Client: The target is a prohead protease from Bacillaceae: MNINSLILSTLGDVGVPVSFLNYTGSDQTYITFFEYDQGALLEADDEEVSTVYYIQVDVYSPGNYLNLVNQVKQKMKQAGFKKNAETEMYENDTKLFHKVLRFYFISETEE

The starting minibinder is: GLSEDQKERLRFSFEEAGSPHMSAKGMVNMALWALNKFRNDSEEVFDEAREILREQLEEHMEARGLSEEEREEAREEFEEGVEEIREQFQ

In silico complex, binder last:
Amino acid sequence: MNINSLILSTLGDVGVPVSFLNYTGSDQTYITFFEYDQGALLEADDEEVSTVYYIQVDVYSPGNYLNLVNQVKQKMKQAGFKKNAETEMYENDTKLFHKVLRFYFISETEE
Amino acid sequence: GLSEDQKERLRFSFEEAGSPHMSAKGMVNMALWALNKFRNDSEEVFDEAREILREQLEEHMEARGLSEEEREEAREEFEEGVEEIREQFQ
């Protein structure tokens, strides 16, 4: 499983730049993402192991981004990601609203 | 130095990451993500952010009851990540 490719394809049509970890372009509204953790799950019979990918998606904007944030949530959900946490802050030094979205994705052991 | 707003955002990284599913590696990666936001600041500001995040990492490792071996591994991974950030942007 290439989880980064899945995230890129999942968010490919949201209408703003989507970059792994860092955005270095000039758009004021943009999205970054990264995998911060992995885990393993044993199945009920103790024979199968699934990989759990833990993902953070960060949405930045100087203005109202509610529709964009909702679109991100819906696209991630449609791709099989489950939301784990959500919070929001305003960055006074950069003048950007910042939505932090955390998801997990459970896949079969072999990718 | 860091503003109080910046210090609060650094602490936020670990409070929201207090999920029981976050491993020591996850804590390190979250700390490095937070530190990376200061990559283009002065060395003084970057180093202050690093010290705050190192303290937060220690507090969360202690709260989770990690072994000394696990803590040492996490410290090493954090410092390696710090140097990678410096090399990329210094």
């Amino acid at each position: 499983m290439n989880i980064n490719s899945l995230i890129l394809s999942t968010l490919g049509d949201v209408g703003v730049p989507v970059s792994f970890l860092n955005y270095t372009g000039s758009d004021q509204t943009y999205i970054t993402f990264f995998e911060y953790d992995q885990g393993a799950l044993l199945e009920a019979d103790d024979e199968e192991v699934s990989t759990v990918y833990y993902i953070q998606v960060d949405v930045y904007s100087p203005g109202n981004y509610l529709n964009l944030v909702n679109q991100v949530k819906q696209k991630m959900k449609q791709a099989g990601f489950k939301k784990n946490a959500e919070t929001e802050m305003y960055e006074n030094d950069t003048k950007l609203f910042h939505k932090v979205l955390r998801f997990y994705f459970i896949s079969e052991t072999e990718e | 130095g860091l503003s109080e707003d910046q210090k609060e955002r650094l602490r936020f990284s670990f409070e929201e990451a207090g999920s029981p599913h976050m491993s020591a590696k996850g804590m390190v990666n979250m700390a490095l993500w937070a530190l990376n936001k200061f990559r283009n600041d002065s060395e003084e500001v970057f180093d202050e952010a690093r010290e705050i995040l190192r303290e937060q990492l220690e507090e969360h490792m202690e709260a989770r009851g990690l072994s000394e071996e696990e803590r040492e591994e996490a410290r090493e991974e954090f410092e390696e990540g710090v140097e990678e950030i410096r090399e990329q942007f210094q």

Consultant: All structures and binding effects here are computed predictions, not measurements.

Client: What comes of changing the binder's methionine 22 to histidine, asparagine 29 to proline and methionine 30 to leucine?

Consultant: All three original residues lie against target Tyr36. In helix 2, Asn29 also hydrogen-bonds to its backbone, and Met30 reaches target Phe34 and Arg102. Predicted binding is weaker. The binder shifts, losing that hydrogen bond and others to target Asp37 and Asn22. Proline may distort the helix, though its effect isn't isolated.

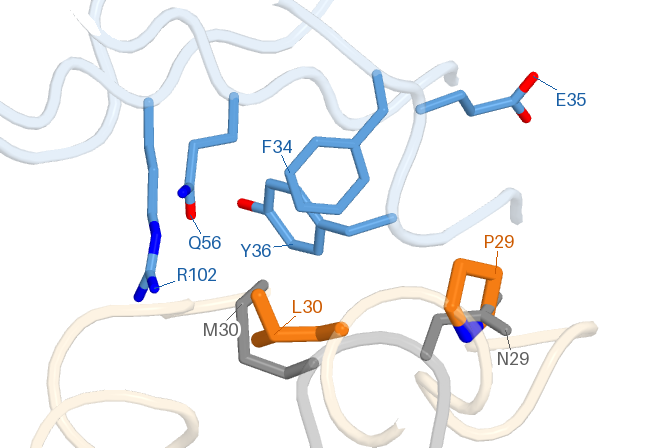
Methionine 30 to leucine and asparagine 29 to proline, old side chains gray and new orange, with target residues including Phe34 and Tyr36 in blue. Dashes in these pictures mark polar contacts in a single prediction; a bond that most other predictions lack is treated as absent in the text.

Client: And aspartate 5 to leucine, serine 23 to histidine and lysine 37 to threonine?

Consultant: Binder Asp5 grazes target Asn92, Ser23 hydrogen-bonds to target Asp37, and Lys37 forms a salt bridge with target Glu91. Predicted affinity falls sharply. No reliable placement emerges, perhaps because two polar anchors change together.

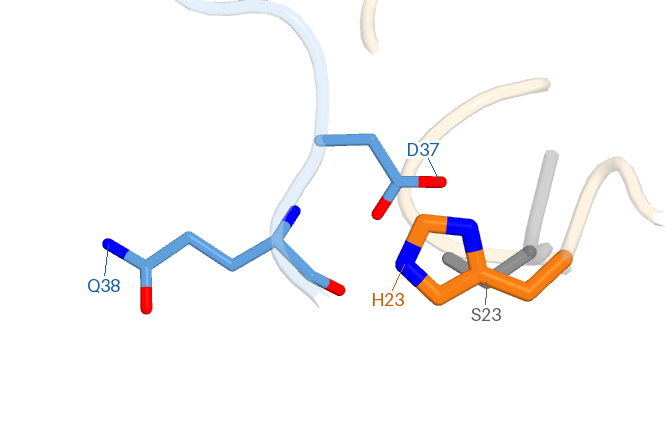
Serine 23 to histidine, overlaid on the earlier pose, near target Asp37 and Gln38.

Client: What about methionine 22 to tyrosine, glycine 26 to isoleucine and tryptophan 33 to threonine?

Consultant: Binder Met22 and Gly26 sit by target Tyr36, while Trp33 rests against target Phe34, Asp58 and His98. This mutant is predicted to diminish binding greatly. Its position is uncertain; losing the broad ring or crowding the space at glycine could be responsible.

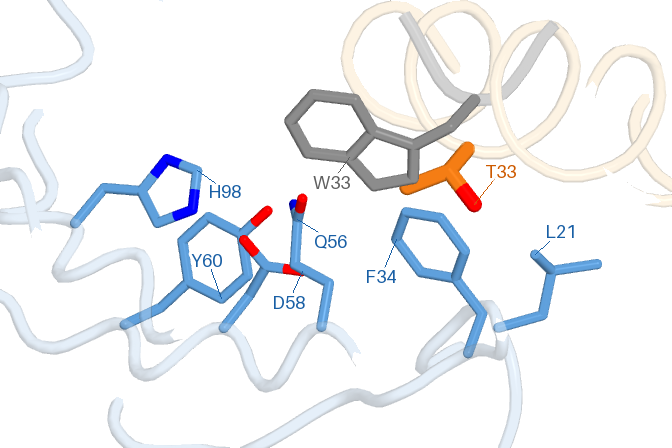
Tryptophan 33 to threonine, near target Phe34, Asp58 and His98.

Client: How does asparagine 29 to methionine fare?

Consultant: The binder's asparagine hydrogen-bonds to the backbone of target Tyr36. Predicted binding is much weaker. Methionine lies against target Phe34 and Tyr36 but cannot supply that bond, suggesting that this strand's backbone needs a polar partner.

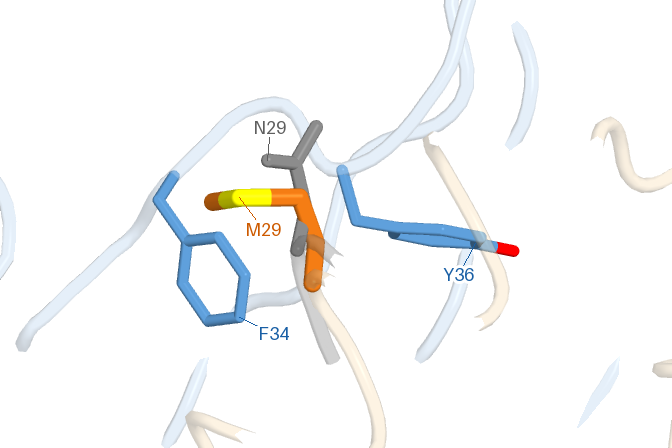
Asparagine 29 to methionine, beside target Phe34 and Tyr36.

Client: And lysine 25 to glutamate?

Consultant: This helix 2 lysine just brushes target Tyr36 and Asp37. Predicted affinity decreases. Glutamate finds no lasting contact, and binder His21 leaves target Tyr54. Repulsion from the target's acidic Asp37 is a plausible cause.

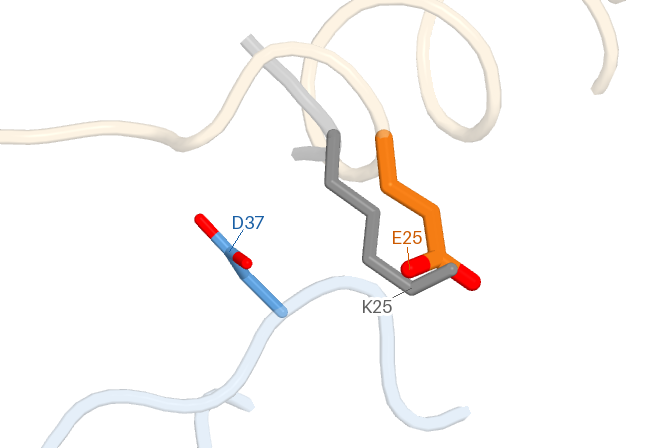
Lysine 25 to glutamate, near target Asp37.

Client: What follows from serine 13 to tyrosine, tryptophan 33 to glutamine and lysine 37 to histidine?

Consultant: Binder Ser13 skims target Arg102, Trp33 covers target Phe34, and Lys37 pairs with target Glu91. Predicted affinity falls steeply, with no dependable model of the complex. Removing both aromatic bulk and positive charge from helix 2 probably contributes.

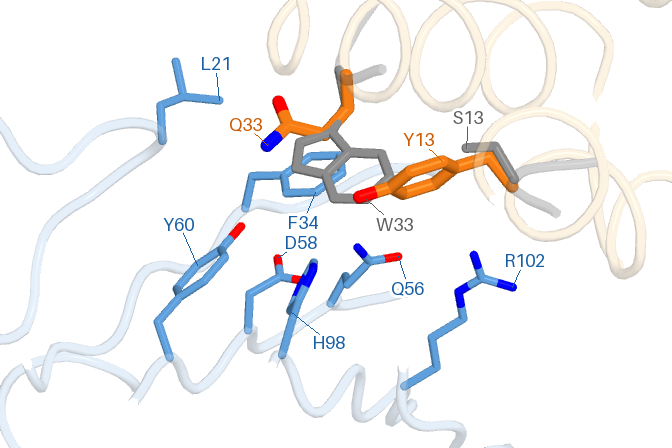
Tryptophan 33 to glutamine and serine 13 to tyrosine, with target Phe34, His98 and Arg102.

Client: What of aspartate 5 to methionine, asparagine 29 to valine and methionine 30 to tryptophan?

Consultant: Binder Asp5 lightly meets target Asn92, while Asn29 and Met30 share target Tyr36. Predicted binding is far weaker, and the docking is unclear. Valine lacks asparagine's amide, and tryptophan may be too large here.

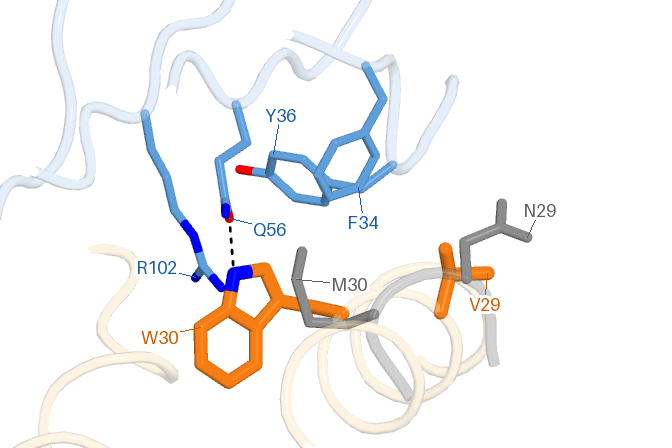
Methionine 30 to tryptophan and asparagine 29 to valine, near target Phe34 and Tyr36.

Client: And methionine 22 to proline?

Consultant: This loop methionine leans on target Tyr36. The replacement is predicted to diminish binding. Proline only grazes target Asp37, and contacts elsewhere are both gained and lost. Its short ring probably cannot match methionine's reach.

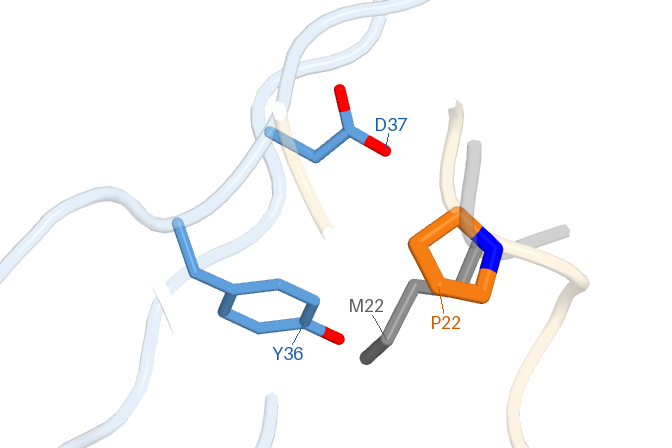
Methionine 22 to proline, beside target Tyr36 and Asp37.

Client: What does aspartate 5 to valine do?

Consultant: The aspartate, in helix 1, has only glancing contact with target Asn92. Predicted affinity falls. Valine sits similarly, while binder Arg9 gains a salt bridge to target Glu91 and Trp33 loses target Asp58. These contacts don't clearly explain the result.

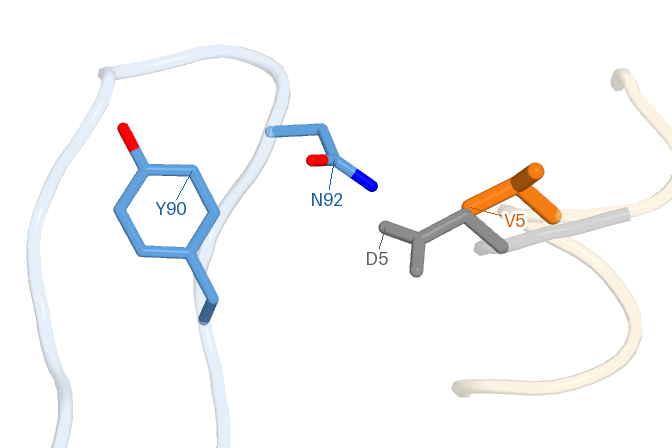
Aspartate 5 to valine, near target Tyr90 and Asn92.

Client: How about glutamine 6 to tyrosine, arginine 9 to asparagine and asparagine 36 to tyrosine?

Consultant: Binder Gln6 brushes target Asp93, Arg9 forms a salt bridge with it, and Asn36 hydrogen-bonds to target Asn22. Predicted affinity decreases greatly. The binder cannot be placed reliably, possibly because polar contacts from both helices are disrupted.

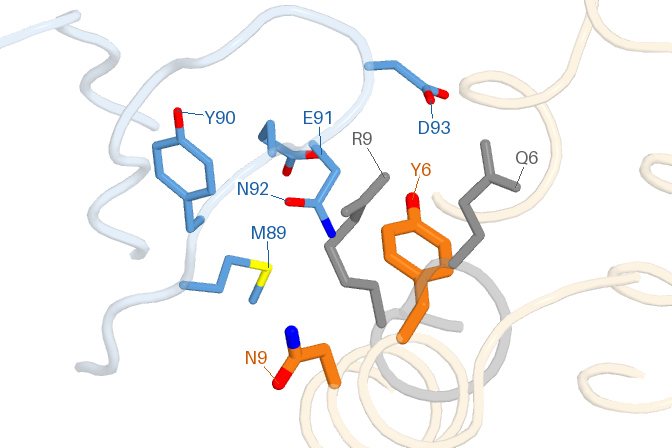
Arginine 9 to asparagine and glutamine 6 to tyrosine, with target Met89, Glu91 and Asp93.

Client: And aspartate 5 to serine, arginine 9 to leucine and histidine 21 to valine?

Consultant: Binder Asp5 borders target Asn92, Arg9 engages target Met89, Glu91 and Asp93, and His21 touches target Tyr54. Predicted binding is about the same, so the starting design remains the parent sequence for further replacements. Leucine keeps target Met89, valine keeps target Tyr54, and binder Phe12 adds target Val100 and Arg102. That packing may offset the lost salt bridge.

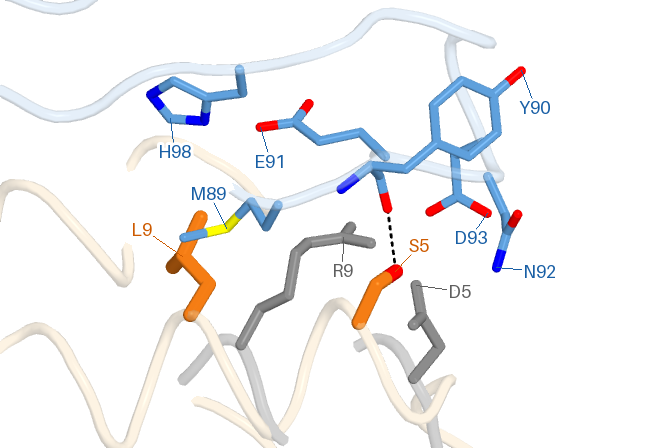
Arginine 9 to leucine and aspartate 5 to serine, near target Met89, Asn92 and Asp93.

Client: What about glutamate 16 to serine, arginine 39 to methionine and phenylalanine 89 to histidine?

Consultant: In the binder's loops, Glu16 skims target Arg102 and Arg39 hydrogen-bonds to target Asn22; Phe89, in helix 4, has no stable target contact. Predicted binding is weaker. Serine still skims Arg102, but methionine lets go of Asn22. That loss may matter, as could an effect of histidine on the fold.

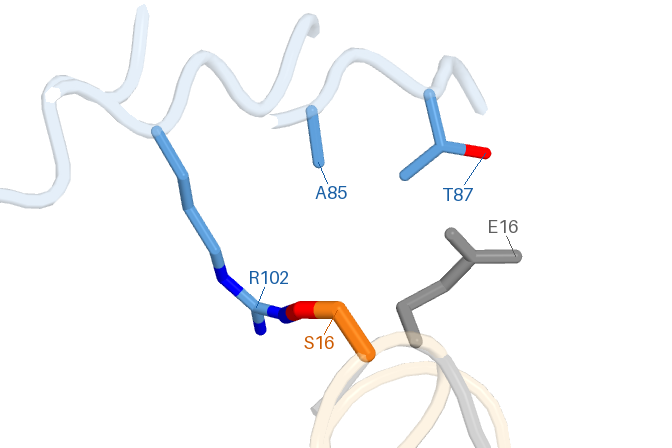
Glutamate 16 to serine, near target Ala85, Thr87 and Arg102.

Client: And methionine 30 to isoleucine?

Consultant: The methionine touches target Phe34, Tyr36 and Arg102. Predicted affinity rises, and this mutant becomes the parent sequence. Isoleucine retains only the two aromatic partners. Its less flexible side chain may fit them better, though the contacts alone don't explain the gain.

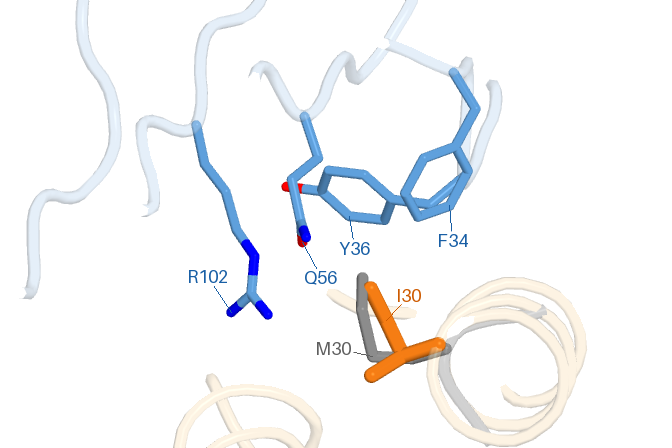
Methionine 30 to isoleucine, with target Phe34, Tyr36 and Arg102.

Client: What happens with arginine 9 to tyrosine, glutamate 16 to tryptophan and tryptophan 33 to arginine?

Consultant: Binder Arg9 now bridges to target Glu91 and Asp93, Glu16 lies loosely by target Arg102, and Trp33 covers target Phe34, Asp58 and His98. Predicted binding is much weaker than for the parent sequence. Tyrosine loses the salt bridges, and Arg33 turns to hydrogen-bond with target Leu21, Asn22 and Thr32. These new bonds apparently cannot make up for the lost charge pairing and ring packing.

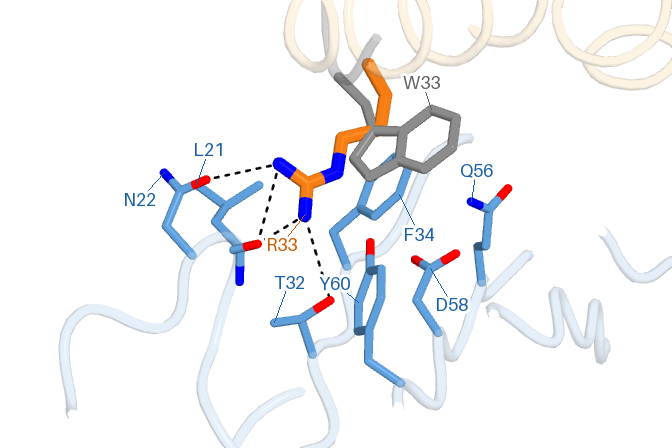
Tryptophan 33 to arginine, near target Leu21, Asn22, Thr32 and Phe34.

Client: And aspartate 5 to asparagine, arginine 9 to leucine and lysine 37 to isoleucine?

Consultant: In the parent sequence, Asp5 hydrogen-bonds to target Asn92, and Arg9 and Lys37 both pair with target Glu91. Predicted affinity falls sharply. The binder moves, both new hydrophobic residues settle on target Met89, and binder Asp41 nears the like-charged target Asp93. Since an earlier mutant tolerates Leu9, removing both positive charges may be the problem.

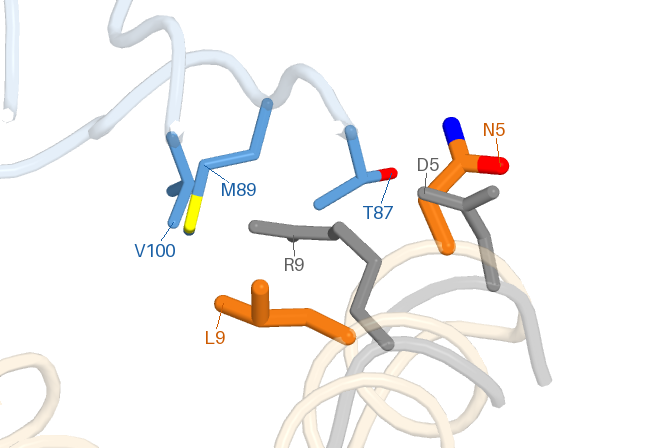
Arginine 9 to leucine and aspartate 5 to asparagine, with the old binder overlaid on the new pose, near target Thr87, Met89 and Val100.

Client: How does asparagine 29 to phenylalanine fare?

Consultant: Binder Asn29 still bonds to the backbone of target Tyr36. The replacement is predicted to diminish binding severely. Phenylalanine meets target Phe34 and Tyr36, but the binder shifts and loses hydrogen bonds to target Asn92 and Asp93. Again, hydrophobic contact seems a poor substitute for the amide.

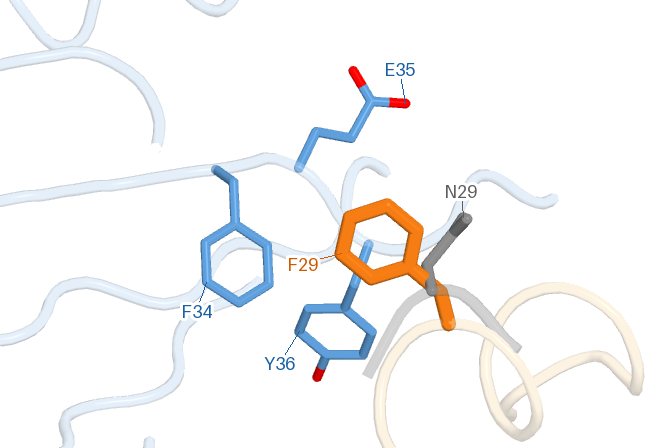
Asparagine 29 to phenylalanine, beside target Phe34, Glu35 and Tyr36.

Client: What of serine 13 to glutamine, methionine 22 to valine and isoleucine 30 to aspartate?

Consultant: The backbone of binder Ser13 bonds to target Arg102, while Met22 and Ile30 rest on target Tyr36. Predicted affinity decreases steeply, leaving no trustworthy pose. Burying a carboxylate against aromatic rings is a likely cost, though not separable from the other replacements.

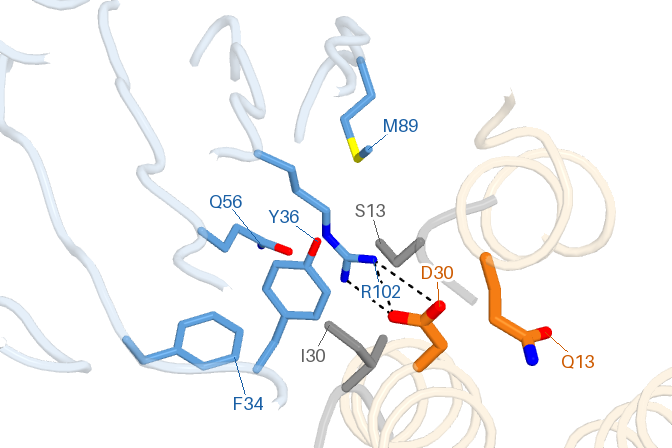
Isoleucine 30 to aspartate and serine 13 to glutamine, with target Phe34, Tyr36 and Arg102.

Client: And phenylalanine 12 to asparagine, serine 19 to threonine and lysine 37 to arginine?

Consultant: Binder Phe12 lies on target Thr87 and Met89, Ser19 has no persistent target partner, and Lys37 pairs with target Glu91. Predicted affinity increases, and all three replacements are kept. Asn12 and Thr19 make no lasting target contact, while Arg37 keeps the salt bridge and reaches target Tyr60. Binder Glu15 gains a backbone hydrogen bond to target Arg102. Arginine's longer reach and flat head may help, but no mutant isolates it.

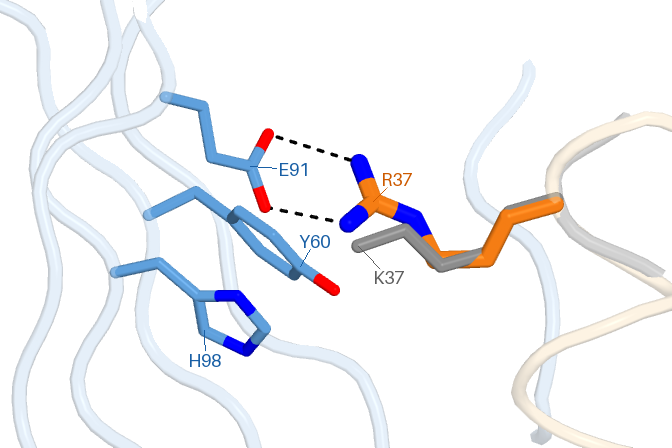
Lysine 37 to arginine, near target Tyr60, Glu91 and His98.

Client: Which design comes out best?

Consultant: This one, carrying Asn12, Thr19, Ile30 and Arg37, with predicted binding much stronger than at the start: GLSEDQKERLRNSFEEAGTPHMSAKGMVNIALWALNRFRNDSEEVFDEAREILREQLEEHMEARGLSEEEREEAREEFEEGVEEIREQFQ

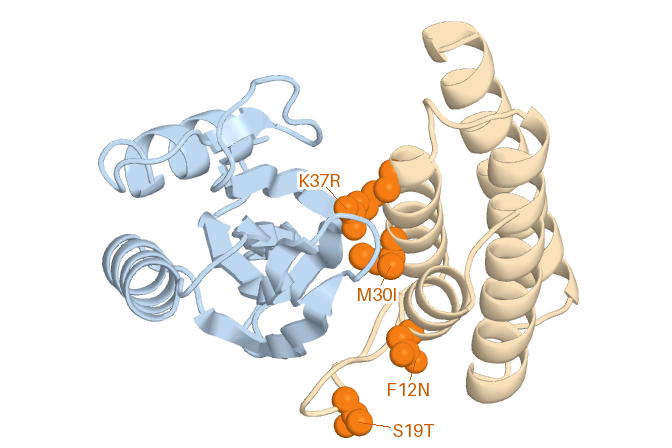
The final complex, target pale blue and binder pale orange, with side chains that differ from the start as orange spheres.

Client: What does this target want from a binder?

Consultant: The predictions favor a helix laid across the target's strands, with hydrophobic side chains over its aromatic patch: binder Ile30 on target Phe34 and Tyr36, Trp33 on target Phe34 and His98, and loop Met22 on target Tyr36. Beside them, binder position 29 does best as asparagine, bonded to the target's backbone.

Around that center they favor polar partners. Binder Arg9 and Arg37 supply positive charge to the target's acidic Glu91 and Asp93 region, while Asp5 and Gln6 bond to target Asn92 and Asp93. Binder Ser23 holds target Asp37, and Asn36 and Arg39 hold target Asn22. Many of these positions, Trp33 included, change only in combination, so their individual importance is inferred.

The predictions argue against hydrophobic replacements at binder position 29, proline at 22, glutamate at 25 and valine at 5. Less directly, they discourage charge or great bulk at 30, giving up tryptophan at 33, and removing the positive charges at 9 and 37 together.